# A nanobody at the surface of a PapB/FocB regulator

The starting design is a 112-residue nanobody, modelled against a PapB/FocB family fimbrial expression transcriptional regulator from Escherichia coli.

Target sequence: MDIQNRNKTYLNLLTSKHSMIYLSRGGVGHDHFWLLTELTSIRSEKMIRALYDYFVSGYLRSEICDMHGVSQSNLSLSIKKIQHTYKIVKALEHLN

Starting nanobody: EVQLVESGGGLVQAGGSLRLSCVASGIDISNHALAWYRQPPGNERDWVATIYRKRGTYADSVKGRFTVSRDNAKNTLYLQMNSLEPEDTATYYCWDYRAEIWGQGTLVTVSS

A model of the two together, with the target as the first chain:
């Protein structure tokens, strides 16, 4: 087994400037979203509903901010947390 | 007093149609995002559809069968349900995102 090649693959996935591992807006299933959220530290019910509208329902960030009264900066940070969690899950999948 | 009141539920045969209404009083909902949820017997409340301005979005299980709409002059949200299936049996609730209020619900029963 070549542990250095596996570590290079992991580092490439985590450090890639052109992330090929990405959750599409509106492209995430209900159960998939719920599991990803459980892996994060996000606890605000309002923010979780806003993230659902982004990842599952497919609303634009500006629409979600208007609908839910969340700030665009907080929404964008929370979207990044979900995207980062997904990248880690995919990186772990490569090691299994 | 701010209220949402659903109506239009009832017993219908599989393949049938119903139109639900949600009338708001004490608040103008014309620029609010509004949603329909449903609670099947013994289960949690599930999202069905949302309307924001002119755009409706739908849960996968109801796409192509259900249509959400609004009549701002009547301060009313609608859900047109076509090709109903026994799995659609639930109490249906409307939700106002900005006011953060639920209606009391209307029961829909779809018999096979």
């Amino acid at each position: 087994m070549d542990i250095q090649n596996r570590n290079k693959t992991y580092l490439n996935l985590l450090t890639s400037k052109h992330s090929m591992i990405y959750l599409s807006r509106g492209g995430v299933g209900h159960d998939h979203f719920w599991l990803l959220t459980e892996l994060t530290s996000i606890r605000s019910e309002k923010m979780i509903r806003a993230l659902y509208d982004y990842f599952v329902s497919g609303y634009l960030r500006s629409e979600i901010c208007d609908m839910h009264g969340v700030s665009q900066s907080n929404l964008s940070l929370s979207i990044k947390k979900i995207q980062h969690t997904y990248k880690i899950v995919k990186a772990l999948e490569h090691l299994n | 007093e701010v209220q949402l009141v659903e109506s239009g539920g009832g017993l219908v045969q599989a393949g049938g149609s119903l139109r639900l209404s949600c009338v708001a009083s004490g608040i103008d909902i014309s620029n609010h995002a509004l949603a329909w949820y449903r609670q099947p017997p013994g289960n949690e409340r599930d999202w069905v559809a949302t309307i924001y301005r002119k755009r409706g979005t739908y849960a996968d299980s109801v796409k192509g069968r259900f249509t959400v709409s609004r009549d701002n002059a009547k301060n009313t949200l609608y859900l047109q349900m076509n090709s109903l299936e026994p799995e659609d049996t639930a109490t249906y609730y409307c939700w106002d995102y900005r006011a953060e209020i639920w209606g009391q619900g209307t029961l829909v029963t779809v018999s096979s």

Numbering runs sequentially along each chain rather than following an antibody scheme. Every structure and binding effect here is a computational prediction, with no experimental measurement behind it.

The nanobody makes most of its contacts through CDR2. Its Tyr52 lies against target Tyr59, Glu63, Asp66 and Met67, and its Thr50, Arg55 and Thr57 also meet Tyr59. Binder Arg53 and Arg55 form salt bridges with target Asp66 and Glu63, respectively. Elsewhere, binder Ala33 rests on target Met67, binder Tyr97 on target His68, and framework Trp47 on the target's own Tyr52.

Each trial changes the nanobody and is compared with the baseline, the best design so far.

## The centre of the interface

What does p.Tyr52Pro do in CDR2? It is predicted to be strongly deleterious. The binder's tyrosine touches four target residues and hydrogen-bonds to Asp66, whereas the proline variant cannot be placed reliably. Proline lacks both the ring's reach and its hydroxyl, and may also distort the loop.

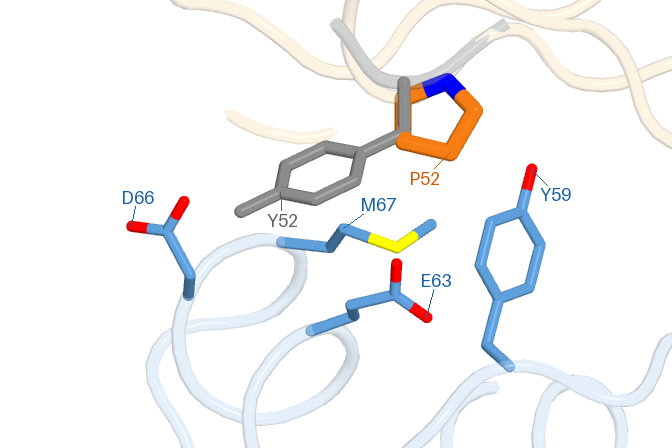
The p.Tyr52Pro variant overlaid on the baseline pose near target Tyr59, Glu63, Asp66 and Met67, with the old side chain gray, the new one orange and target residues blue. Dashes in these pictures mark polar contacts in a single prediction; the text follows the consensus of the predictions, so the two can differ.

How does p.Thr50Ile + p.Tyr97Phe fare? The modelled interaction gets much weaker. Contacts with target Tyr59 and His68, respectively, give way to an uncertain pose. Each substitution removes a hydroxyl, but this pairing cannot show which matters.

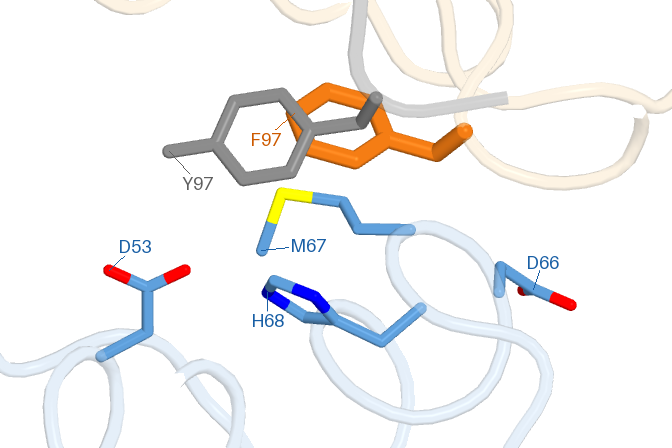
Binder p.Tyr97Phe beside target Asp53, Asp66, Met67 and His68.

What about p.Ala33Ile + p.Arg98Phe? This is a far poorer predicted binder. In the baseline, Ala33 sits against target Met67 and Arg98 grazes target Asp66; the variant has no dependable placement. Crowding in CDR1 and the loss of a positive charge near the aspartate are both plausible causes.

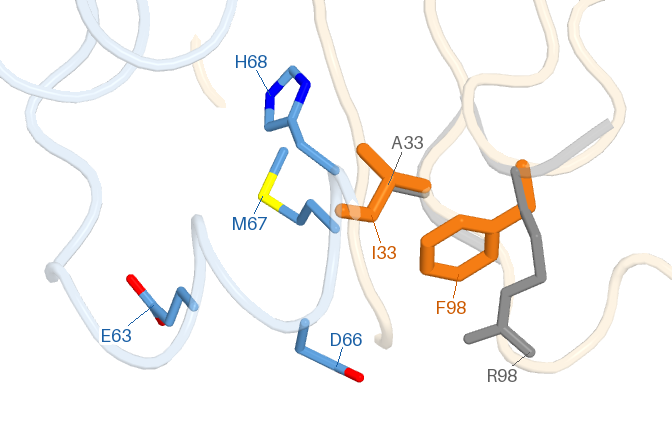
Binder p.Ala33Ile + p.Arg98Phe overlaid on the baseline pose near target Glu63, Asp66, Met67 and His68.

Where does p.Tyr52Lys + p.Trp95Gln lead? The pair is predicted to be very harmful, and the pose becomes unreliable. Lysine could suit the target's acidic Glu63 and Asp66, but it gives up the tyrosine's broad, flat surface. Trp95, which only brushes target Arg49, also loses its ring, so the cause remains open.

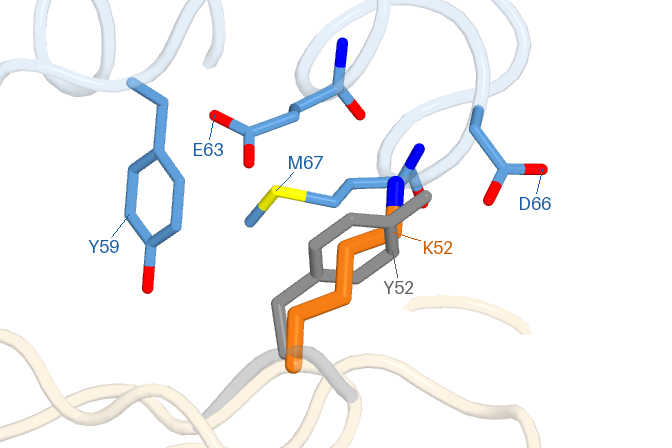
Binder p.Tyr52Lys overlaid on the baseline pose among target Tyr59, Glu63, Asp66 and Met67.

## CDR3 and the rim of CDR2

What happens with p.Tyr97Ala + p.Arg98Lys? The combination is predicted to be beneficial and becomes the baseline. Ala97 only skims target Met67 and His68, giving up the tyrosine's fuller contact with the histidine. Lys98, however, forms a salt bridge with target Asp66 and a hydrogen bond to its backbone, where arginine hardly made contact. The smaller neighbour may let lysine settle in, though neither substitution is tested alone.

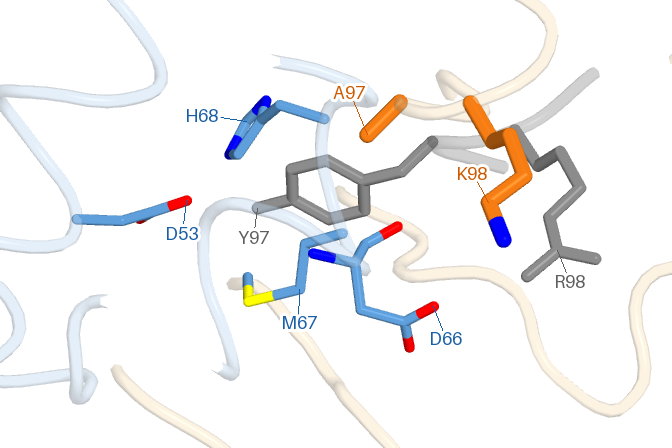
Binder p.Tyr97Ala + p.Arg98Lys beside target Asp53, Asp66, Met67 and His68.

How does the interface respond to p.Thr57Ala + p.Trp95Leu? The modelled interaction gets stronger, and both substitutions join the baseline. Binder Ala57 still touches target Tyr59 but loses the threonine's hydrogen bond to it and its contact with target Ser57. Trp95 had come to rest on target Arg49 and His68, while Leu95 just reaches Arg49.

The gains appear elsewhere. Binder Lys98 makes a backbone-to-backbone hydrogen bond with target Met67, and binder Glu100 forms a salt bridge with Arg49, which loses its hydrogen bond to binder Tyr37. Trimming the two side chains may allow CDR3 to seat differently.

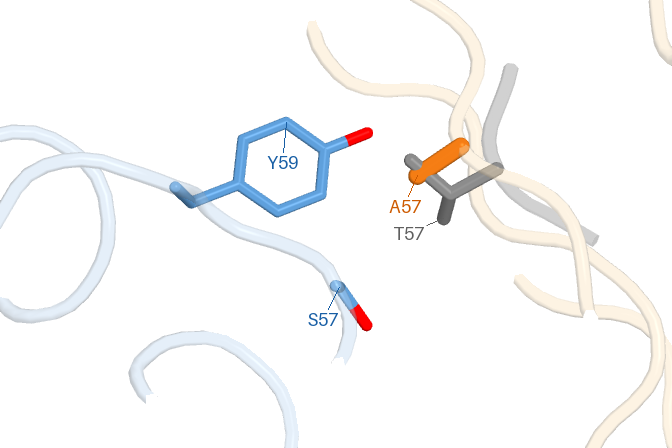
Binder p.Thr57Ala next to target Ser57 and Tyr59.

## Around target Tyr59 and Met67

What comes of p.Tyr52Phe + p.Gly56Pro? It is a poorer predicted binder. Phenylalanine keeps the same four target neighbours but cannot hydrogen-bond to Asp66, and Pro56 grazes target Tyr59 much as glycine does. Binder Trp47 gains contact with target Val56, but binder Lys98 loses its hydrogen bonds to the Asp66 and Met67 backbones, and binder Glu100 leaves target Lys46. The missing hydroxyl or a stiffer loop could be responsible.

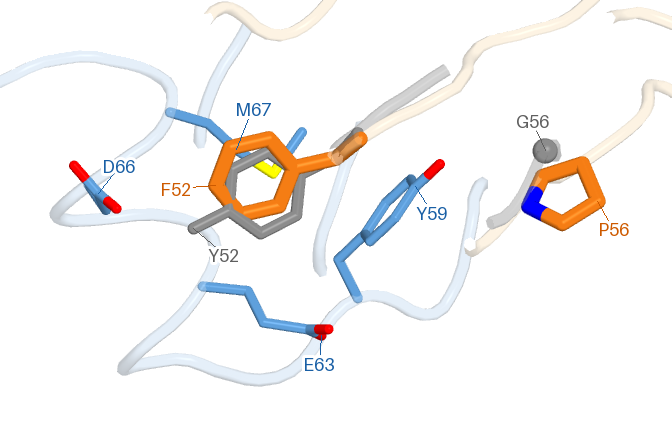
Binder p.Tyr52Phe + p.Gly56Pro with target Tyr59, Glu63, Asp66 and Met67.

How does p.Ala33Arg perform? On its own, it is predicted to be highly deleterious. The alanine's contact with target Met67 is replaced by no trustworthy arrangement. A long, charged side chain probably cannot fit where a methyl group already meets the target.

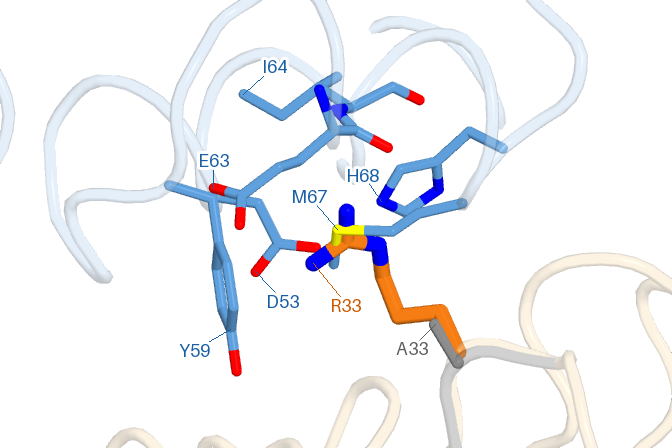
Binder p.Ala33Arg overlaid on the baseline pose near target Asp53, Tyr59, Glu63, Ile64, Met67 and His68.

What is the effect of p.Thr50Leu + p.Ala97Pro? The modelled interaction gets weaker. Leu50 touches target Met67 as well as Tyr59, but loses the hydrogen bond from its own backbone to Tyr59. Pro97 and binder Lys98 now lean on target His68. Meanwhile, Lys98 loses its bond to the Asp66 backbone, binder Glu100 its salt bridge to target Arg49, and binder Trp47 its contact with target Ser57. The added packing apparently does not repay these losses.

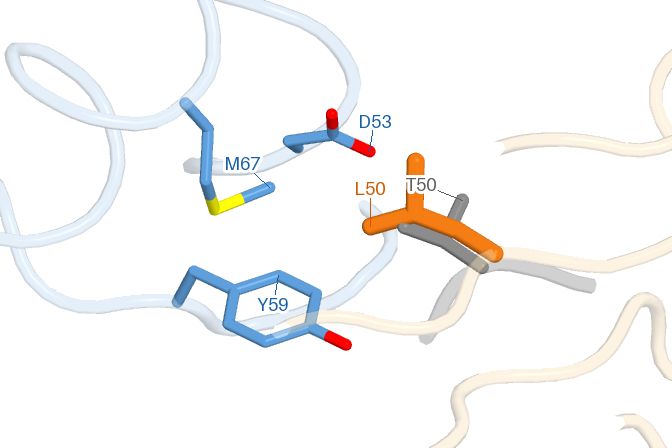
Binder p.Thr50Leu beside target Asp53, Tyr59 and Met67.

And p.Ala33Leu + p.Ile51Leu? Predicted binding is much weaker, with no credible pose. Ile51 has only a glancing contact with target Tyr59, while Ala33 directly faces target Met67. Extra bulk at 33 fits the earlier pattern, although the second substitution may contribute.

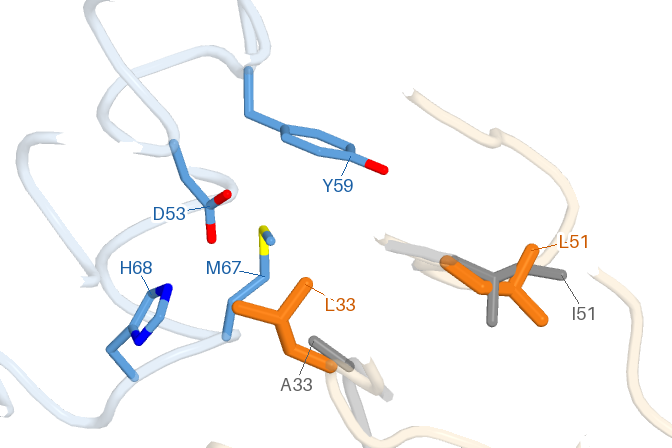
Binder p.Ala33Leu + p.Ile51Leu overlaid on the baseline pose near target Asp53, Tyr59, Met67 and His68.

## CDR2 and the charged contacts

What does p.Arg55Tyr + p.Ala57Arg bring? The pair is predicted to be severely harmful. Both original residues lie against target Tyr59, and Arg55 adds a backbone hydrogen bond to it and a salt bridge to target Glu63. The variant's placement is uncertain, suggesting that an arginine two positions along is no ready replacement.

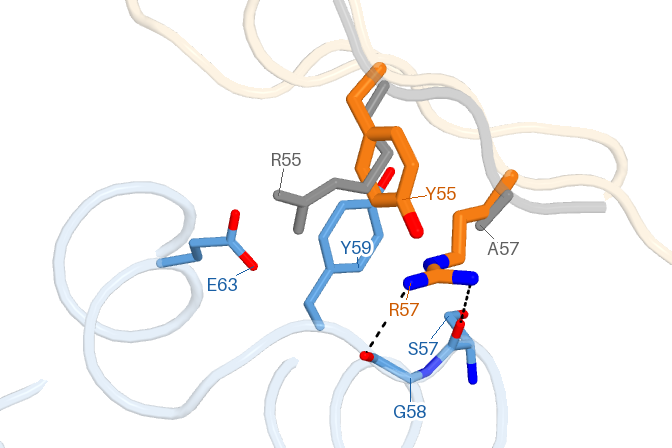
Binder p.Arg55Tyr + p.Ala57Arg near target Ser57, Gly58, Tyr59 and Glu63.

How does p.Arg55Val compare with the baseline? It is a much poorer predicted binder, with an unresolved pose. Valine is hydrophobic enough to sit beside target Tyr59, but has neither the length nor the charge to pair with Glu63.

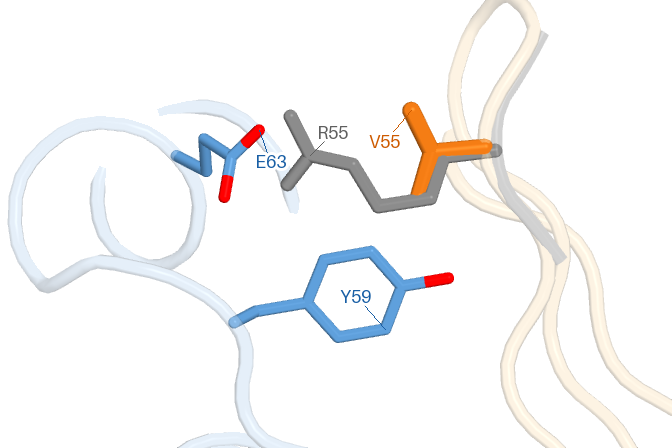
Binder p.Arg55Val overlaid on the baseline pose by target Tyr59 and Glu63.

What about p.Arg55Asn? The modelled interaction weakens sharply, again without a reliable arrangement. Asparagine can donate hydrogen bonds but is short and neutral, so polarity alone seems insufficient opposite target Glu63.

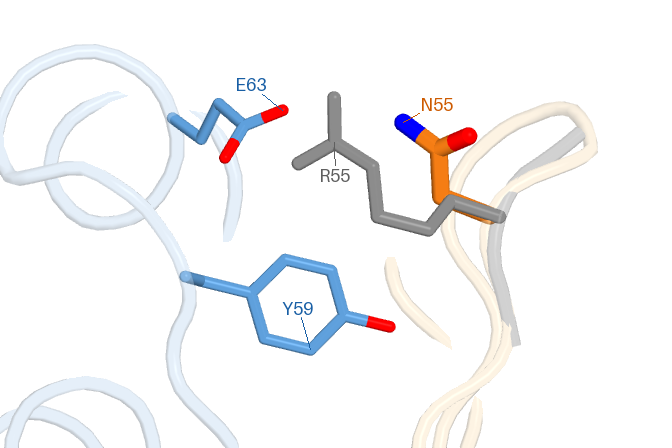
Binder p.Arg55Asn overlaid on the baseline pose by target Tyr59 and Glu63.

What does p.Thr50Ile do by itself? It is predicted to be strongly deleterious. Threonine lies against target Tyr59 and hydrogen-bonds to it through the backbone, while the isoleucine variant finds no convincing position. Together with the leucine trial, this suggests a site ill-suited to larger, greasier residues.

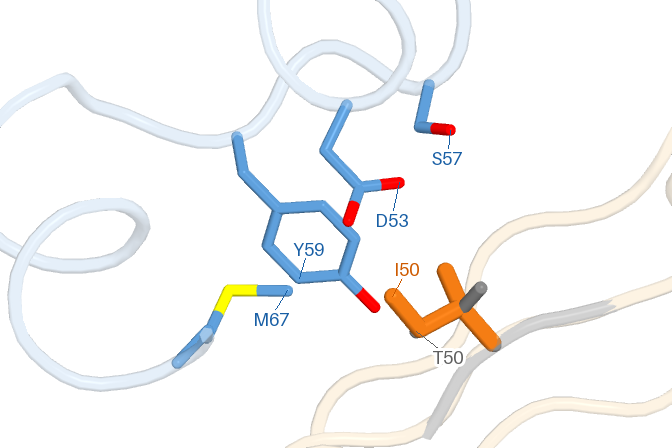
Binder p.Thr50Ile overlaid on the baseline pose near target Asp53, Ser57, Tyr59 and Met67.

How does p.Asn31Asp + p.Arg55Ala turn out? Predicted binding falls steeply and the pose is uncertain. Alanine cannot make the salt bridge to target Glu63, and aspartate brings negative charge to a position that grazes target Asp66. The single substitutions at 55 suggest that losing arginine could be enough.

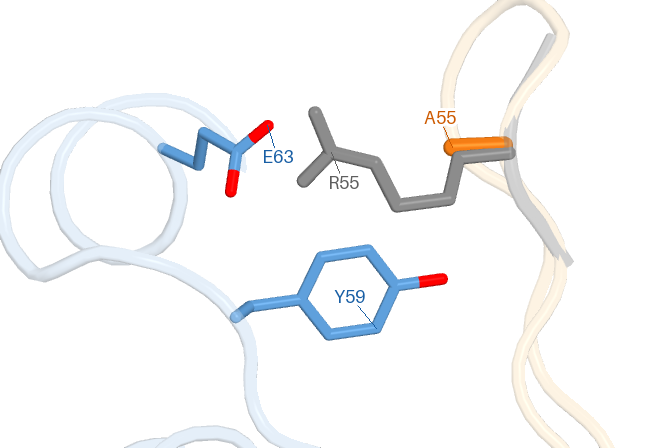
Binder p.Arg55Ala overlaid on the baseline pose by target Tyr59 and Glu63.

What follows from p.Ala57Arg + p.Glu100Arg? This variant is a far poorer predicted binder and cannot be positioned with confidence. Glu100 touches target Lys46 and pairs with target Arg49, so reversing its charge probably introduces repulsion. Arginine at 57 may also crowd target Tyr59, where alanine rests.

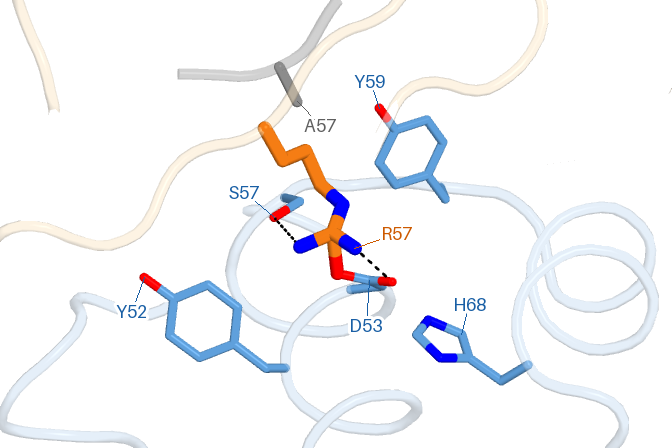
Binder p.Ala57Arg among target Tyr52, Asp53, Ser57, Tyr59 and His68.

## The CDR1 and CDR3 faces

What does p.Ala33Gly change? It is predicted to be helpful and is carried into the baseline. Where alanine rested against target Met67, glycine makes a backbone-to-backbone hydrogen bond with it. Binder Ala97 and Lys98 both settle against target His68, and the Lys98 backbone gains a hydrogen bond to target Lys46. Removing the methyl group seems to allow a closer approach.

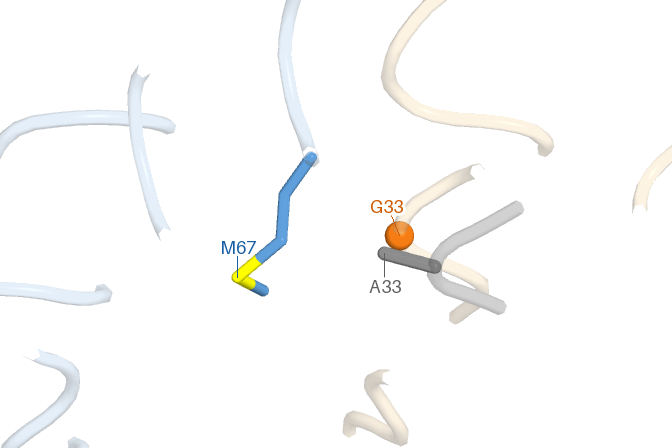
Binder p.Ala33Gly next to target Met67.

How does p.Leu95Thr fare? The modelled interaction gets much weaker. Leucine now lies against target Arg49, whereas the threonine variant has no dependable pose. Both leucine and tryptophan support a pose here, so threonine may offer too little nonpolar surface.

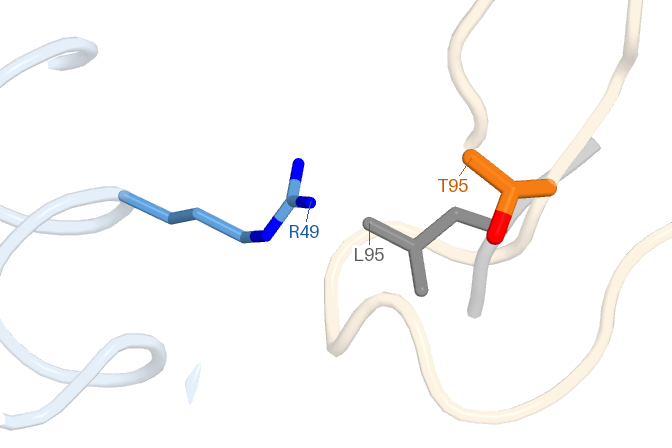
Binder p.Leu95Thr beside target Arg49.

What happens with p.Asn31Gly + p.Gly33Gln? The pair is predicted to be very harmful, leaving the placement in doubt. Asn31 only brushes target Asp66 and Met67, while Gly33 bonds to the Met67 backbone. Glutamine probably obstructs that close approach, though added flexibility at 31 could also matter.

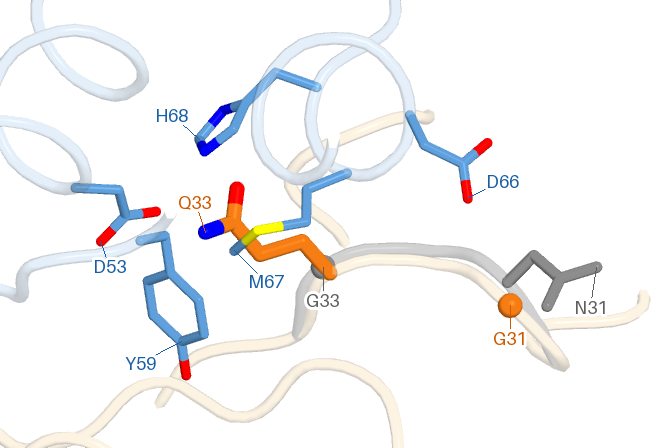
Binder p.Asn31Gly + p.Gly33Gln overlaid on the baseline pose near target Asp53, Tyr59, Asp66, Met67 and His68.

## The whole interface

The best design carries p.Ala33Gly + p.Thr57Ala + p.Trp95Leu + p.Tyr97Ala + p.Arg98Lys. It is a far better predicted binder than the starting nanobody, although confidence in its modelled interface is only moderate.

Final nanobody: EVQLVESGGGLVQAGGSLRLSCVASGIDISNHGLAWYRQPPGNERDWVATIYRKRGAYADSVKGRFTVSRDNAKNTLYLQMNSLEPEDTATYYCLDAKAEIWGQGTLVTVSS

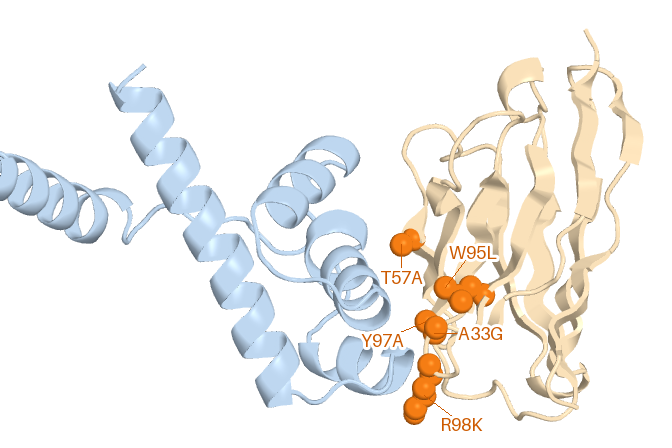
The final complex, with the target pale blue, the binder pale orange and side chains that differ from the start shown as orange spheres.

The predictions favor a binder that covers target Tyr59, Glu63, Asp66 and Met67 with a tyrosine at 52, flanked by a compact threonine at 50. They also favor matched charges: binder Arg55 opposite target Glu63, binder Lys98 opposite target Asp66, and binder Glu100 between target Lys46 and Arg49. Binder position 95 appears to need a sizeable nonpolar side chain, such as leucine, against Arg49.

Elsewhere, the models prefer room to approach. Glycine at 33 lets the backbone bond to target Met67, and alanines at 57 and 97 fit against target Tyr59 and His68, though each alanine is supported only as part of a pair. The clearest things to avoid are bulk at 33, larger hydrophobic residues at 50, threonine at 95, and giving up the ring at 52 or the arginine at 55.